The target is a DUF7674 domain-containing protein from Weeksellaceae: MNYLQAVQEITEVVPDFENEVKNITIQNSYSIIRTFTDRIKNMIRQNDRNLLFRSLQKMDKIYTDGDPVLKNAIENTFICSLDNCTVFCSKEYRKMIFSHISDNLRNTYSRQIYSHGI

The starting design is a 64-residue minibinder: MSEKEKLNIILEKIAKRIFKRMKKQGMSLWDMLTWIDRNIFQGSPLSMKLLIHLQRVVQKAARQ

Predicted structure:
């Protein structure tokens, strides 16, 4: 799956996503994943749980089926943003959100933070 | 104290100074964390280490 295919996958959950990304000056795996991440952050703030969990499932599919550049974009933008924005959530809500994130993605983020913080 | 430990102490002090300046500029904790996650993987290894320390400082403040 390349980033153009990822736009189609995301549009299944967020119907206006394809139109939003047409306004991006530079389209690539990172800008696409950043845009979807910003939508997910808003779903978390608005407590839109049905849309949120469908979006988390879609992000996991993109991570699983994505090419190396897509996988790297998710590792380097999405999981960090999720960690930061869920600090304002209840412990139970944060735990539920992270239960939709694969162990592999969580472990990759943990290694990045520990390897640079030690 | 190892060189690594000395560096972490220095970076934590710098991160606390940056946090105070961001507060004086009127940035919310949400805005600070958003800026951090957009920049944390965009620079040198040293800048990444600094932003990890800043992230910890801001997250601690957000949990209080």
């Amino acid at each position: 799956m390349n980033y153009l295919q990822a736009v189609q996958e995301i549009t299944e959950v967020v119907p206006d996503f394809e139109n939003e990304v047409k306004n991006i000056t530079i389209q690539n795996s990172y800008s696409i994943i950043r845009t979807f991440t910003d939508r997910i952050k808003n779903m978390i703030r608005q407590n839109d749980r049905n849309l949120l969990f469908r979006s988390l499932q879609k992000m996991d599919k993109i991570y699983t089926d994505g090419d190396p550049v897509l996988k790297n974009a998710i590792e380097n933008t999405f999981i960090c943003s999720l960690d930061n924005c869920t600090v304002f959530c209840s412990k139970e809500y944060r735990k539920m959100i992270f239960s939709h994130i694969s162990d592999n993605l969580r472990n990759t983020y943990s290694r990045q933070i520990y390897s640079h913080g030690i | 104290m190892s060189e690594k430990e000395k560096l972490n102490i220095i970076l934590e002090k710098i991160a606390k100074r940056i946090f105070k300046r961001m507060k004086k500029q009127g940035m919310s904790l949400w805005d600070m964390l958003t800026w951090i996650d957009r920049n944390i993987f965009q620079g040198s290894p040293l800048s990444m280490k600094l932003l990890i320390h800043l992230q910890r400082v801001v997250q601690k403040a957000a949990r209080q």

The site is mostly helical. The target's Arg34, Asp38, Lys41 and Arg45 form a charged patch, while its Asn76, Cys80, Ser81, Asn84, Val87 and Phe88 offer a mix of polar and nonpolar surface. Its Tyr109, Gln112 and Ile113 lead into a tail of His116, Gly117 and Ile118. The binder meets this site mainly with helices 2 and 3 and the loop between them.

Every structure and binding outcome here is a computer prediction, not a measurement. Each step mutates the parent sequence, meaning the best design so far, and is judged against it.

Step 1 makes Q55Y in binder helix 3, where Gln55 lies against the target's Asn84 and hydrogen-bonds to it and to Tyr109. Predicted affinity is severely compromised, and the variant has no reliable placement on the target. A rigid aromatic ring probably cannot reproduce the amide's two bonds in the same space.

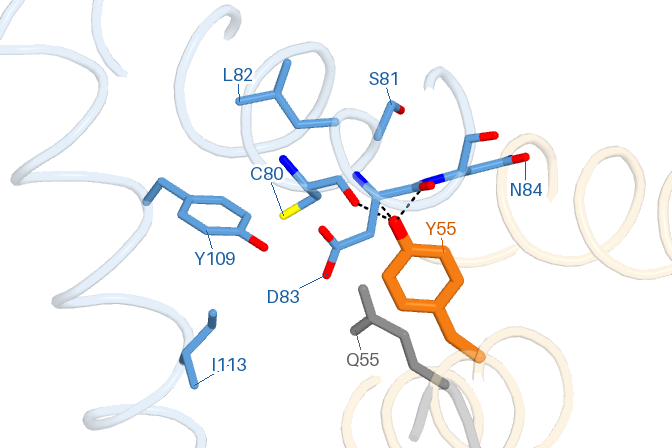
Q55Y is shown with the old side chain in gray, the new one in orange, and target residues including Asn84 and Tyr109 in blue. Only one of the repeated predictions is pictured each time, with dashes for its possible hydrogen bonds; a bond that most other predictions lack is treated as absent in the text.

Step 2 pairs W30M with T34Q in helix 2. The binder's Trp30 rests on the target's Lys41, Arg45, Cys85 and Phe88, and its Thr34 hydrogen-bonds to that same lysine. The computed verdict is strongly detrimental, with no dependable complex to inspect. Losing the broad indole ring is a plausible cause, but the two mutations cannot be separated here.

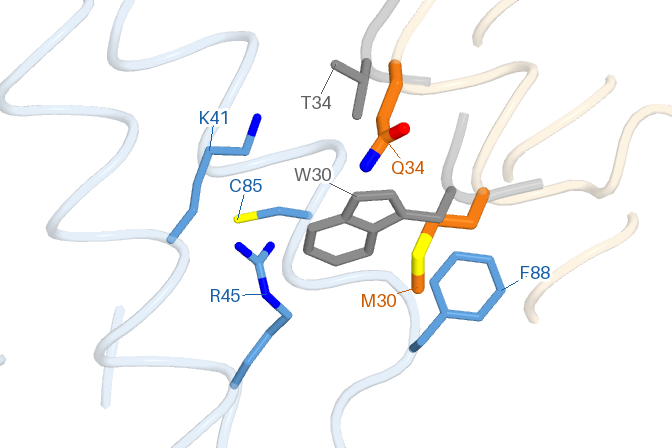
W30M and T34Q appear beside the target's Lys41, Arg45, Cys85 and Phe88.

Step 3 combines K4F with T34E. Lys4, in binder helix 1, donates a hydrogen bond to the backbone of the target's Ile118, while binder Thr34 bonds to the target's Lys41. Modelled binding moves sharply downward. The binding geometry is too uncertain to show whether the new ring, the new charge or both are responsible.

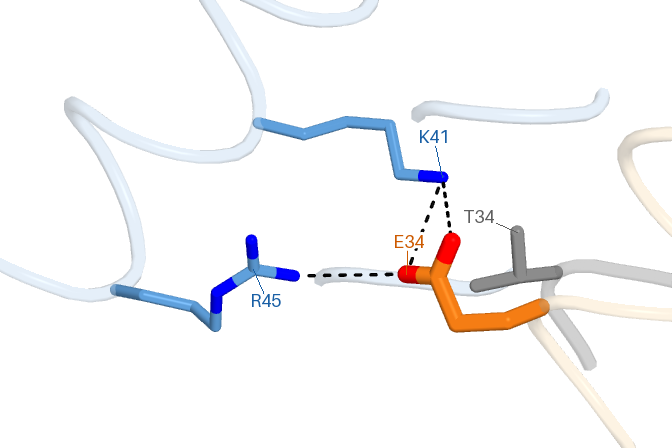
T34E is drawn with the target's Lys41 and Arg45.

Step 4 makes K4L and I40W. Binder Lys4 has its bond to the target's Ile118, and Ile40, in the binder's loop, touches only the target's Cys80. This variant is expected to bind more strongly than the parent sequence, and both mutations are carried forward.

Leu4 merely grazes the target's Gly117, but Trp40 spreads across the target's Asn76, Cys80, Tyr109 and Ile113 and hydrogen-bonds to Gln112. Nearby, binder Asp37 trades its salt bridge to the target's Arg34 and its contact with Cys80 for packing and a hydrogen bond at Asn84. Binder Leu33 loses its backbone bond to that asparagine, and binder Phe41 reaches the target's His116. The indole probably fills space that isoleucine leaves open, although this step tests only the pair.

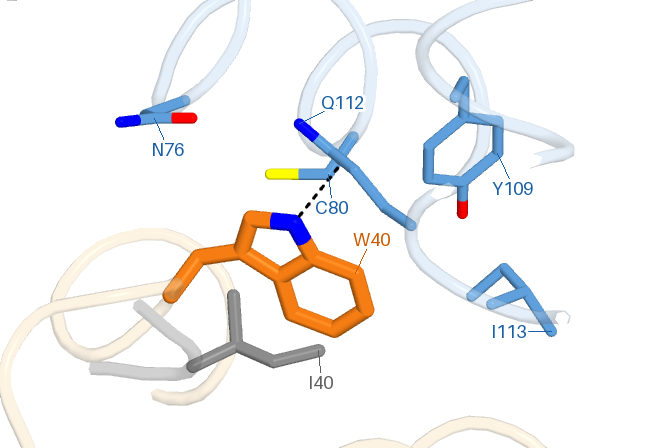
I40W sits among the target's Asn76, Cys80, Tyr109, Gln112 and Ile113.

Step 5 makes Q42I in the binder's loop, where Gln42 only brushes the target's Tyr30. Predicted affinity is badly compromised, and no trustworthy complex emerges. So slight a contact does not explain the result; a branched, nonpolar side chain may disturb the shape of the loop.

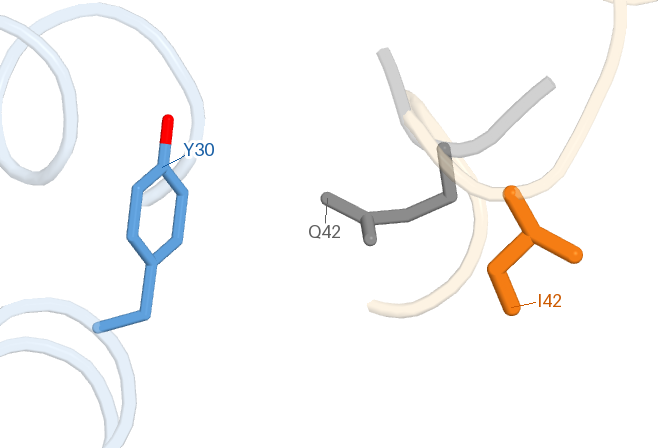
Q42I is laid onto the parent's pose near the target's Tyr30.

Step 6 joins W40V to M48R. Binder Trp40 spans the target surface from Cys80 to Ile113, and Met48 in helix 3 leans on the target's His116. The model judges the pair highly detrimental and cannot settle on a binding mode. Both a smaller loop residue and a new charge beside the histidine could contribute.

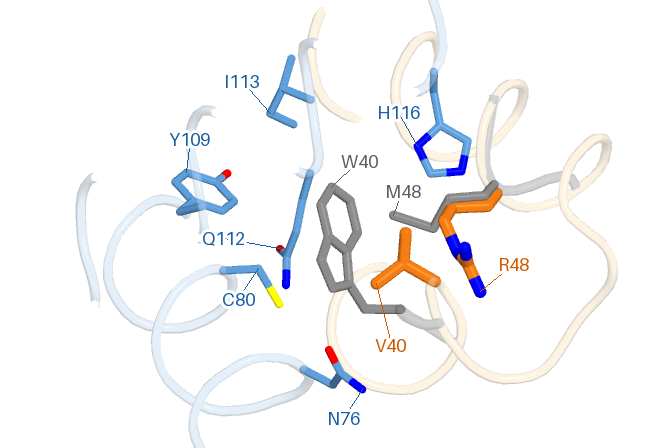
W40V and M48R are overlaid on the parent's pose, with the target's Cys80, Tyr109, Gln112 and His116.

Step 7 makes W40V alone, replacing the ring that touches the target's Asn76, Cys80, Tyr109 and Ile113 and bonds to Gln112. The direction of predicted binding is downward. Val40 hardly reaches the target's Cys80, and several neighboring contacts revert to their starting arrangement. This isolates the value of Trp40: valine is presumably too short to span the patch, and its side chain cannot donate a hydrogen bond.

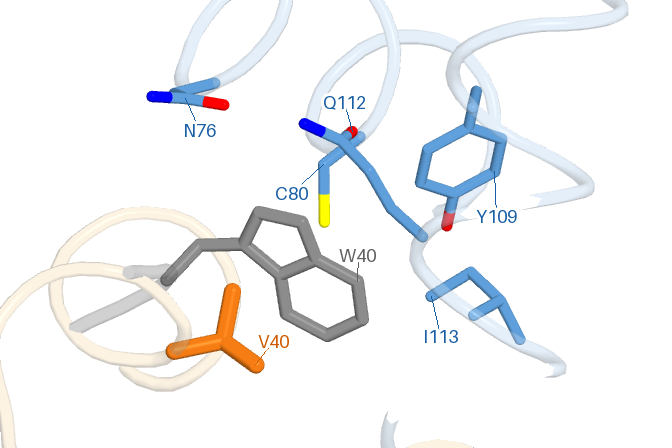
W40V is shown against the target's Asn76, Cys80, Tyr109, Gln112 and Ile113.

Step 8 makes F41Y in the binder's loop, where Phe41 contacts the target's Asn76, Gln112 and His116. The variant is predicted to bind more tightly and becomes the parent sequence. Tyr41 still lies against the target's Asn76 and Gln112, and now hydrogen-bonds to the Gln112 backbone and to His116. The binder's Leu4, Asn8 and Asp37 also gain packing against the target's Gly117, Ile118 and Cys80, respectively. The likely advantage is that the hydroxyl finds polar partners while the ring keeps its place.

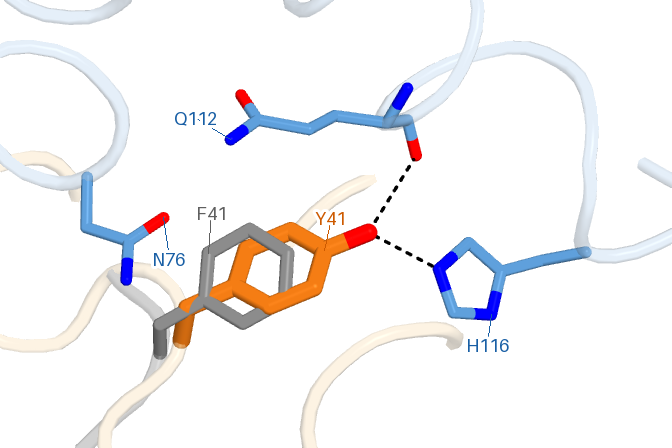
F41Y appears with the target's Asn76, Gln112 and His116.

Step 9 makes R38K and R56K. Binder Arg38, in helix 2, forms a salt bridge with the target's Asp38 while lying near the target's like-charged Arg34. Binder Arg56, in helix 3, rests on the target's Ile118. Computed affinity is heavily compromised. Lys56 keeps its contact, but Lys38 loses the salt bridge, and the binder's Thr34 and Asp37 lose hydrogen bonds to the charged patch. Suspicion falls on position 38, though a double mutation cannot confirm it.

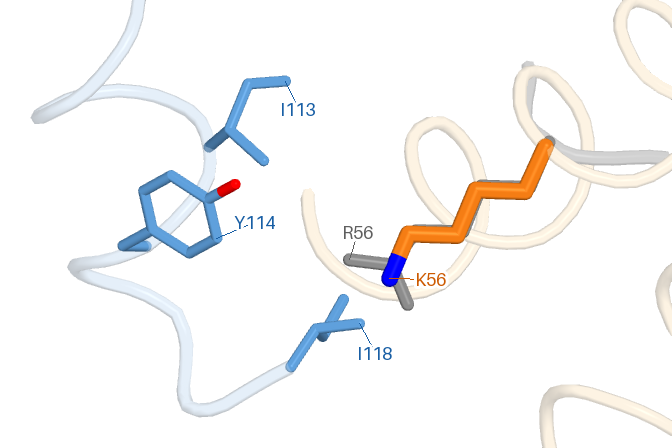
R56K is drawn beside the target's Ile113, Tyr114 and Ile118.

Step 10 makes L29W in helix 2, where Leu29 sits against the target's Phe88. The modelled effect is strongly detrimental. Trp29 still touches that ring, but the binder's Trp30 and Leu33 no longer do. The larger side chain seems to crowd its neighbors off a surface that they already cover well.

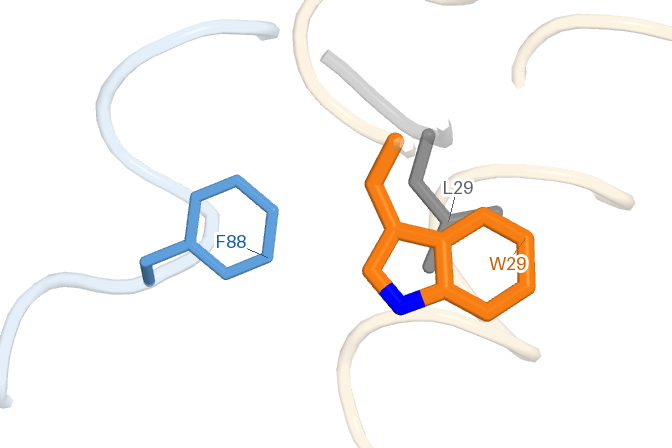
L29W is shown with the target's Phe88.

Step 11 makes T34E by itself, replacing the threonine that hydrogen-bonds to the target's Lys41. Predicted binding falls steeply. Glu34 forms a salt bridge with that lysine, but also comes close to the target's negatively charged Asp38, and the binder's Asn8, Asp37 and Trp40 each lose a packing contact. Repulsion and a poorer fit probably outweigh the new ion pair. On a patch of mixed charge, every neighbor of an added charge matters.

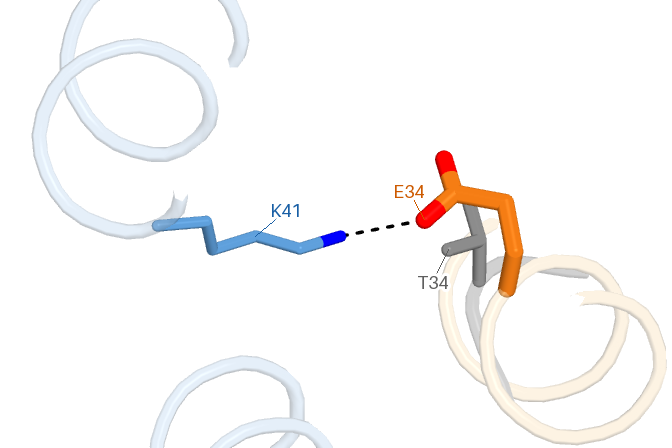
T34E appears next to the target's Lys41.

Step 12 makes R38K alone, at the arginine that pairs with the target's Asp38. The variant is expected to bind much more weakly than the parent sequence. Lys38 makes only glancing contact with the target's Arg34, and the salt bridge and neighboring hydrogen bonds disappear as in step 9. This mutation is therefore enough to cause a large loss. Since the charge is unchanged, arginine's longer reach and broad guanidinium group are probably what count.

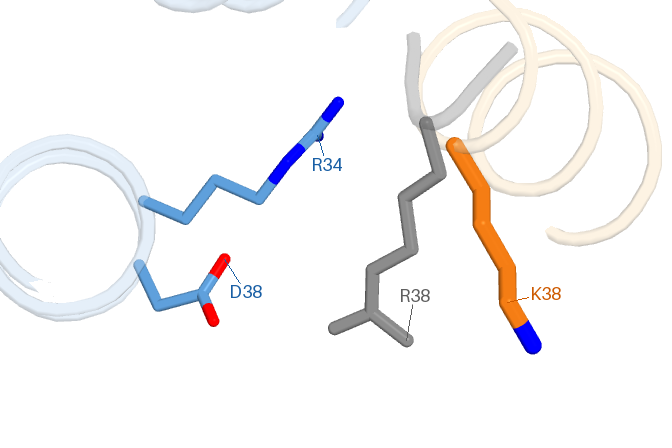
R38K is drawn with the target's Arg34 and Asp38.

Step 13 combines W30L with D37S. Binder Trp30 covers the target from Lys41 to Phe88. Binder Asp37 nestles against the target's Cys80, hydrogen-bonds to Ser81 and Asn84, makes a backbone hydrogen bond with Arg34 and pairs with Lys41. Modelled affinity is severely compromised, and the binder's placement becomes uncertain. Both replacements shrink well-connected side chains, so either could account for the loss.

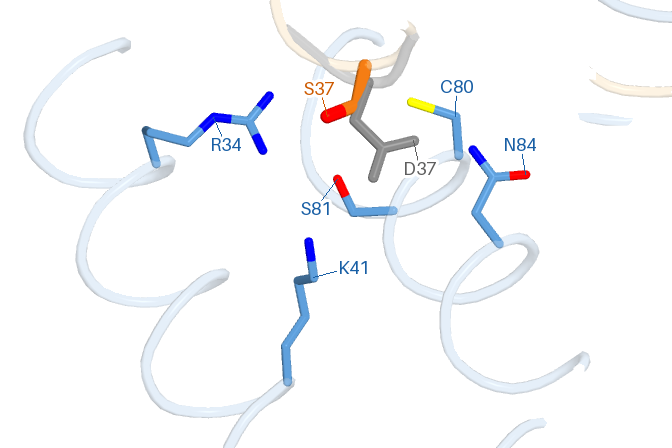
D37S is laid onto the parent's pose among the target's Arg34, Lys41, Cys80, Ser81 and Asn84.

Step 14 pairs R38K with I52L. Binder Arg38 bridges to the target's Asp38, and Ile52 in helix 3 fits against the target's Ile113, His116 and Ile118. The predicted verdict is highly detrimental, with no credible docked arrangement. R38K is damaging by itself, so little can be concluded about leucine at position 52.

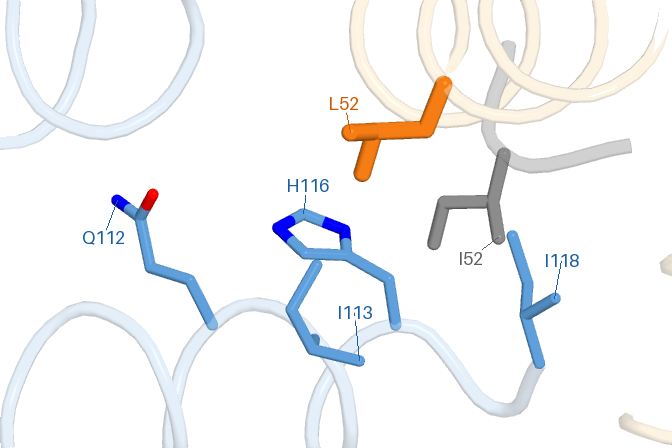
I52L is shown near the target's Gln112, Ile113, His116 and Ile118.

Step 15 makes L4F and Q55M. Binder Leu4 touches the target's Gly117, and binder Gln55 bonds to the target's Asn84 and Tyr109. Computed binding moves downward. Phe4 and Met55 preserve the packing of the residues they replace, but both of the glutamine's hydrogen bonds vanish, as does the salt bridge from binder Asp37 to the target's Lys41. Methionine has roughly glutamine's shape without its polar end, which is a likely explanation, although L4F may share the blame.

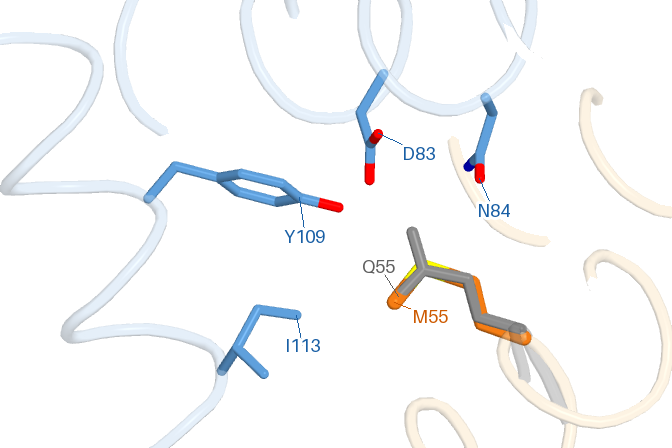
Q55M appears with the target's Asp83, Asn84, Tyr109 and Ile113.

Step 16 combines R38E with W40M. Binder Arg38 pairs with the target's Asp38, and binder Trp40 covers the target's Asn76, Cys80, Tyr109, Gln112 and Ile113. The variant is predicted to bind far more weakly than the parent sequence, and its contacts cannot be read reliably. Glutamate would presumably repel the aspartate, while methionine lacks the breadth of an indole.

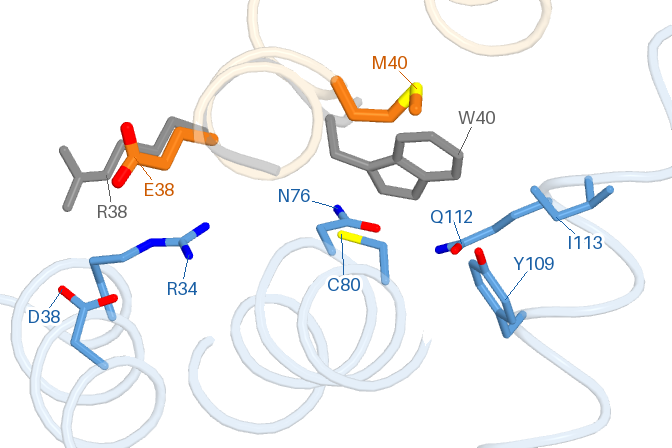
R38E and W40M are overlaid on the parent's pose, with the target's Arg34, Asp38, Cys80 and Gln112.

Step 17 makes W30F, at the tryptophan lying across the target's Lys41, Arg45, Cys85 and Phe88. Predicted affinity is greatly compromised, and no well-defined complex results. With nothing else changed, aromatic character alone appears insufficient here. The larger double ring may be needed to reach both target helices at once.

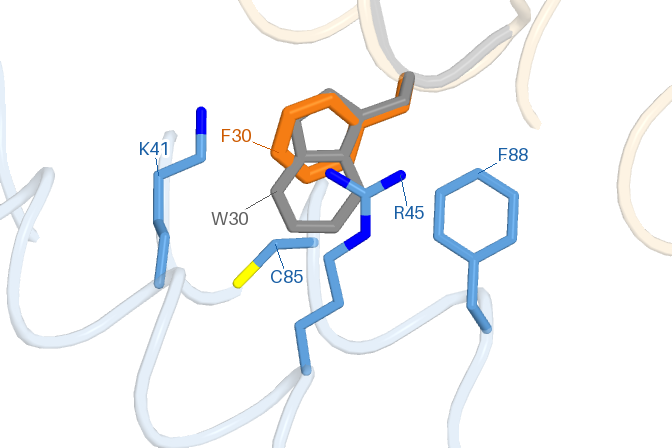
W30F is laid onto the parent's pose beside the target's Lys41, Arg45, Cys85 and Phe88.

Step 18 makes L4S and Q55T, replacing the leucine that touches the target's Gly117 and the glutamine that bonds to its Asn84 and Tyr109. The computed verdict is strongly detrimental, and the binding mode is left unresolved. Threonine is polar but probably too short to make the same bonds, though the contribution of L4S is unknown.

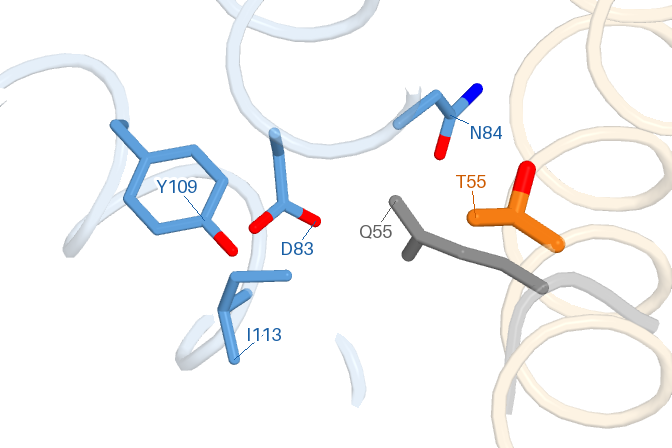
Q55T is drawn with the target's Asp83, Asn84, Tyr109 and Ile113.

The best design is the parent sequence from step 8, carrying K4L, I40W and F41Y. Its interface is modelled with confidence, and it is predicted to bind far better than the starting design.

Its sequence is: MSELEKLNIILEKIAKRIFKRMKKQGMSLWDMLTWIDRNWYQGSPLSMKLLIHLQRVVQKAARQ

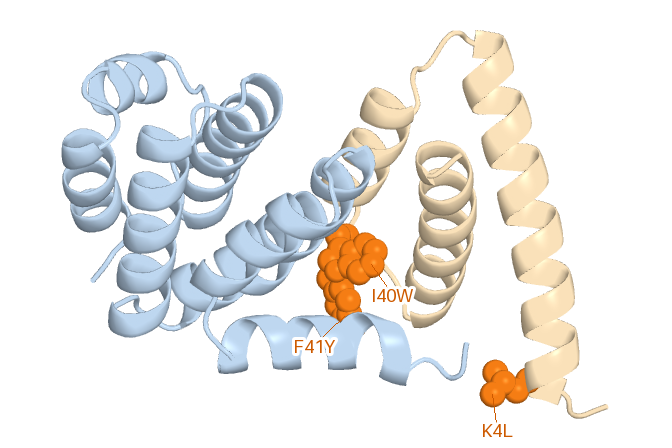
The whole final complex is shown with the target in pale blue, the binder in pale orange, and the side chains changed by K4L, I40W and F41Y as orange spheres.

Against this target, the predictions favor a binder loop with large aromatic side chains that can also form hydrogen bonds: tryptophan at position 40 to span the target's Asn76, Cys80, Tyr109, Gln112 and Ile113, and tyrosine at 41 to bond to its Gln112 backbone and His116. In helix 2, they favor tryptophan at 30, leucine at 29 beside the target's Phe88, threonine at 34 beside its Lys41, and arginine at 38 to reach its Asp38.

The binder's Asp37 and Gln55 form a polar network around the target's Asn84 that appears worth keeping, although Asp37 is changed only as part of a pair. Its Met48 and Ile52 supply nonpolar packing against the target's tail. Leucine at position 4 is compatible with the improved interface, but its own benefit is unproven.

The predictions argue against shrinking either interface tryptophan, adding aromatic bulk at binder positions 29 or 55, placing a negative charge near the target's Asp38, or putting isoleucine at loop position 42. Even mutations that look conservative, such as R38K and W30F, carry a large predicted cost, so reach and shape deserve as much attention as chemical class.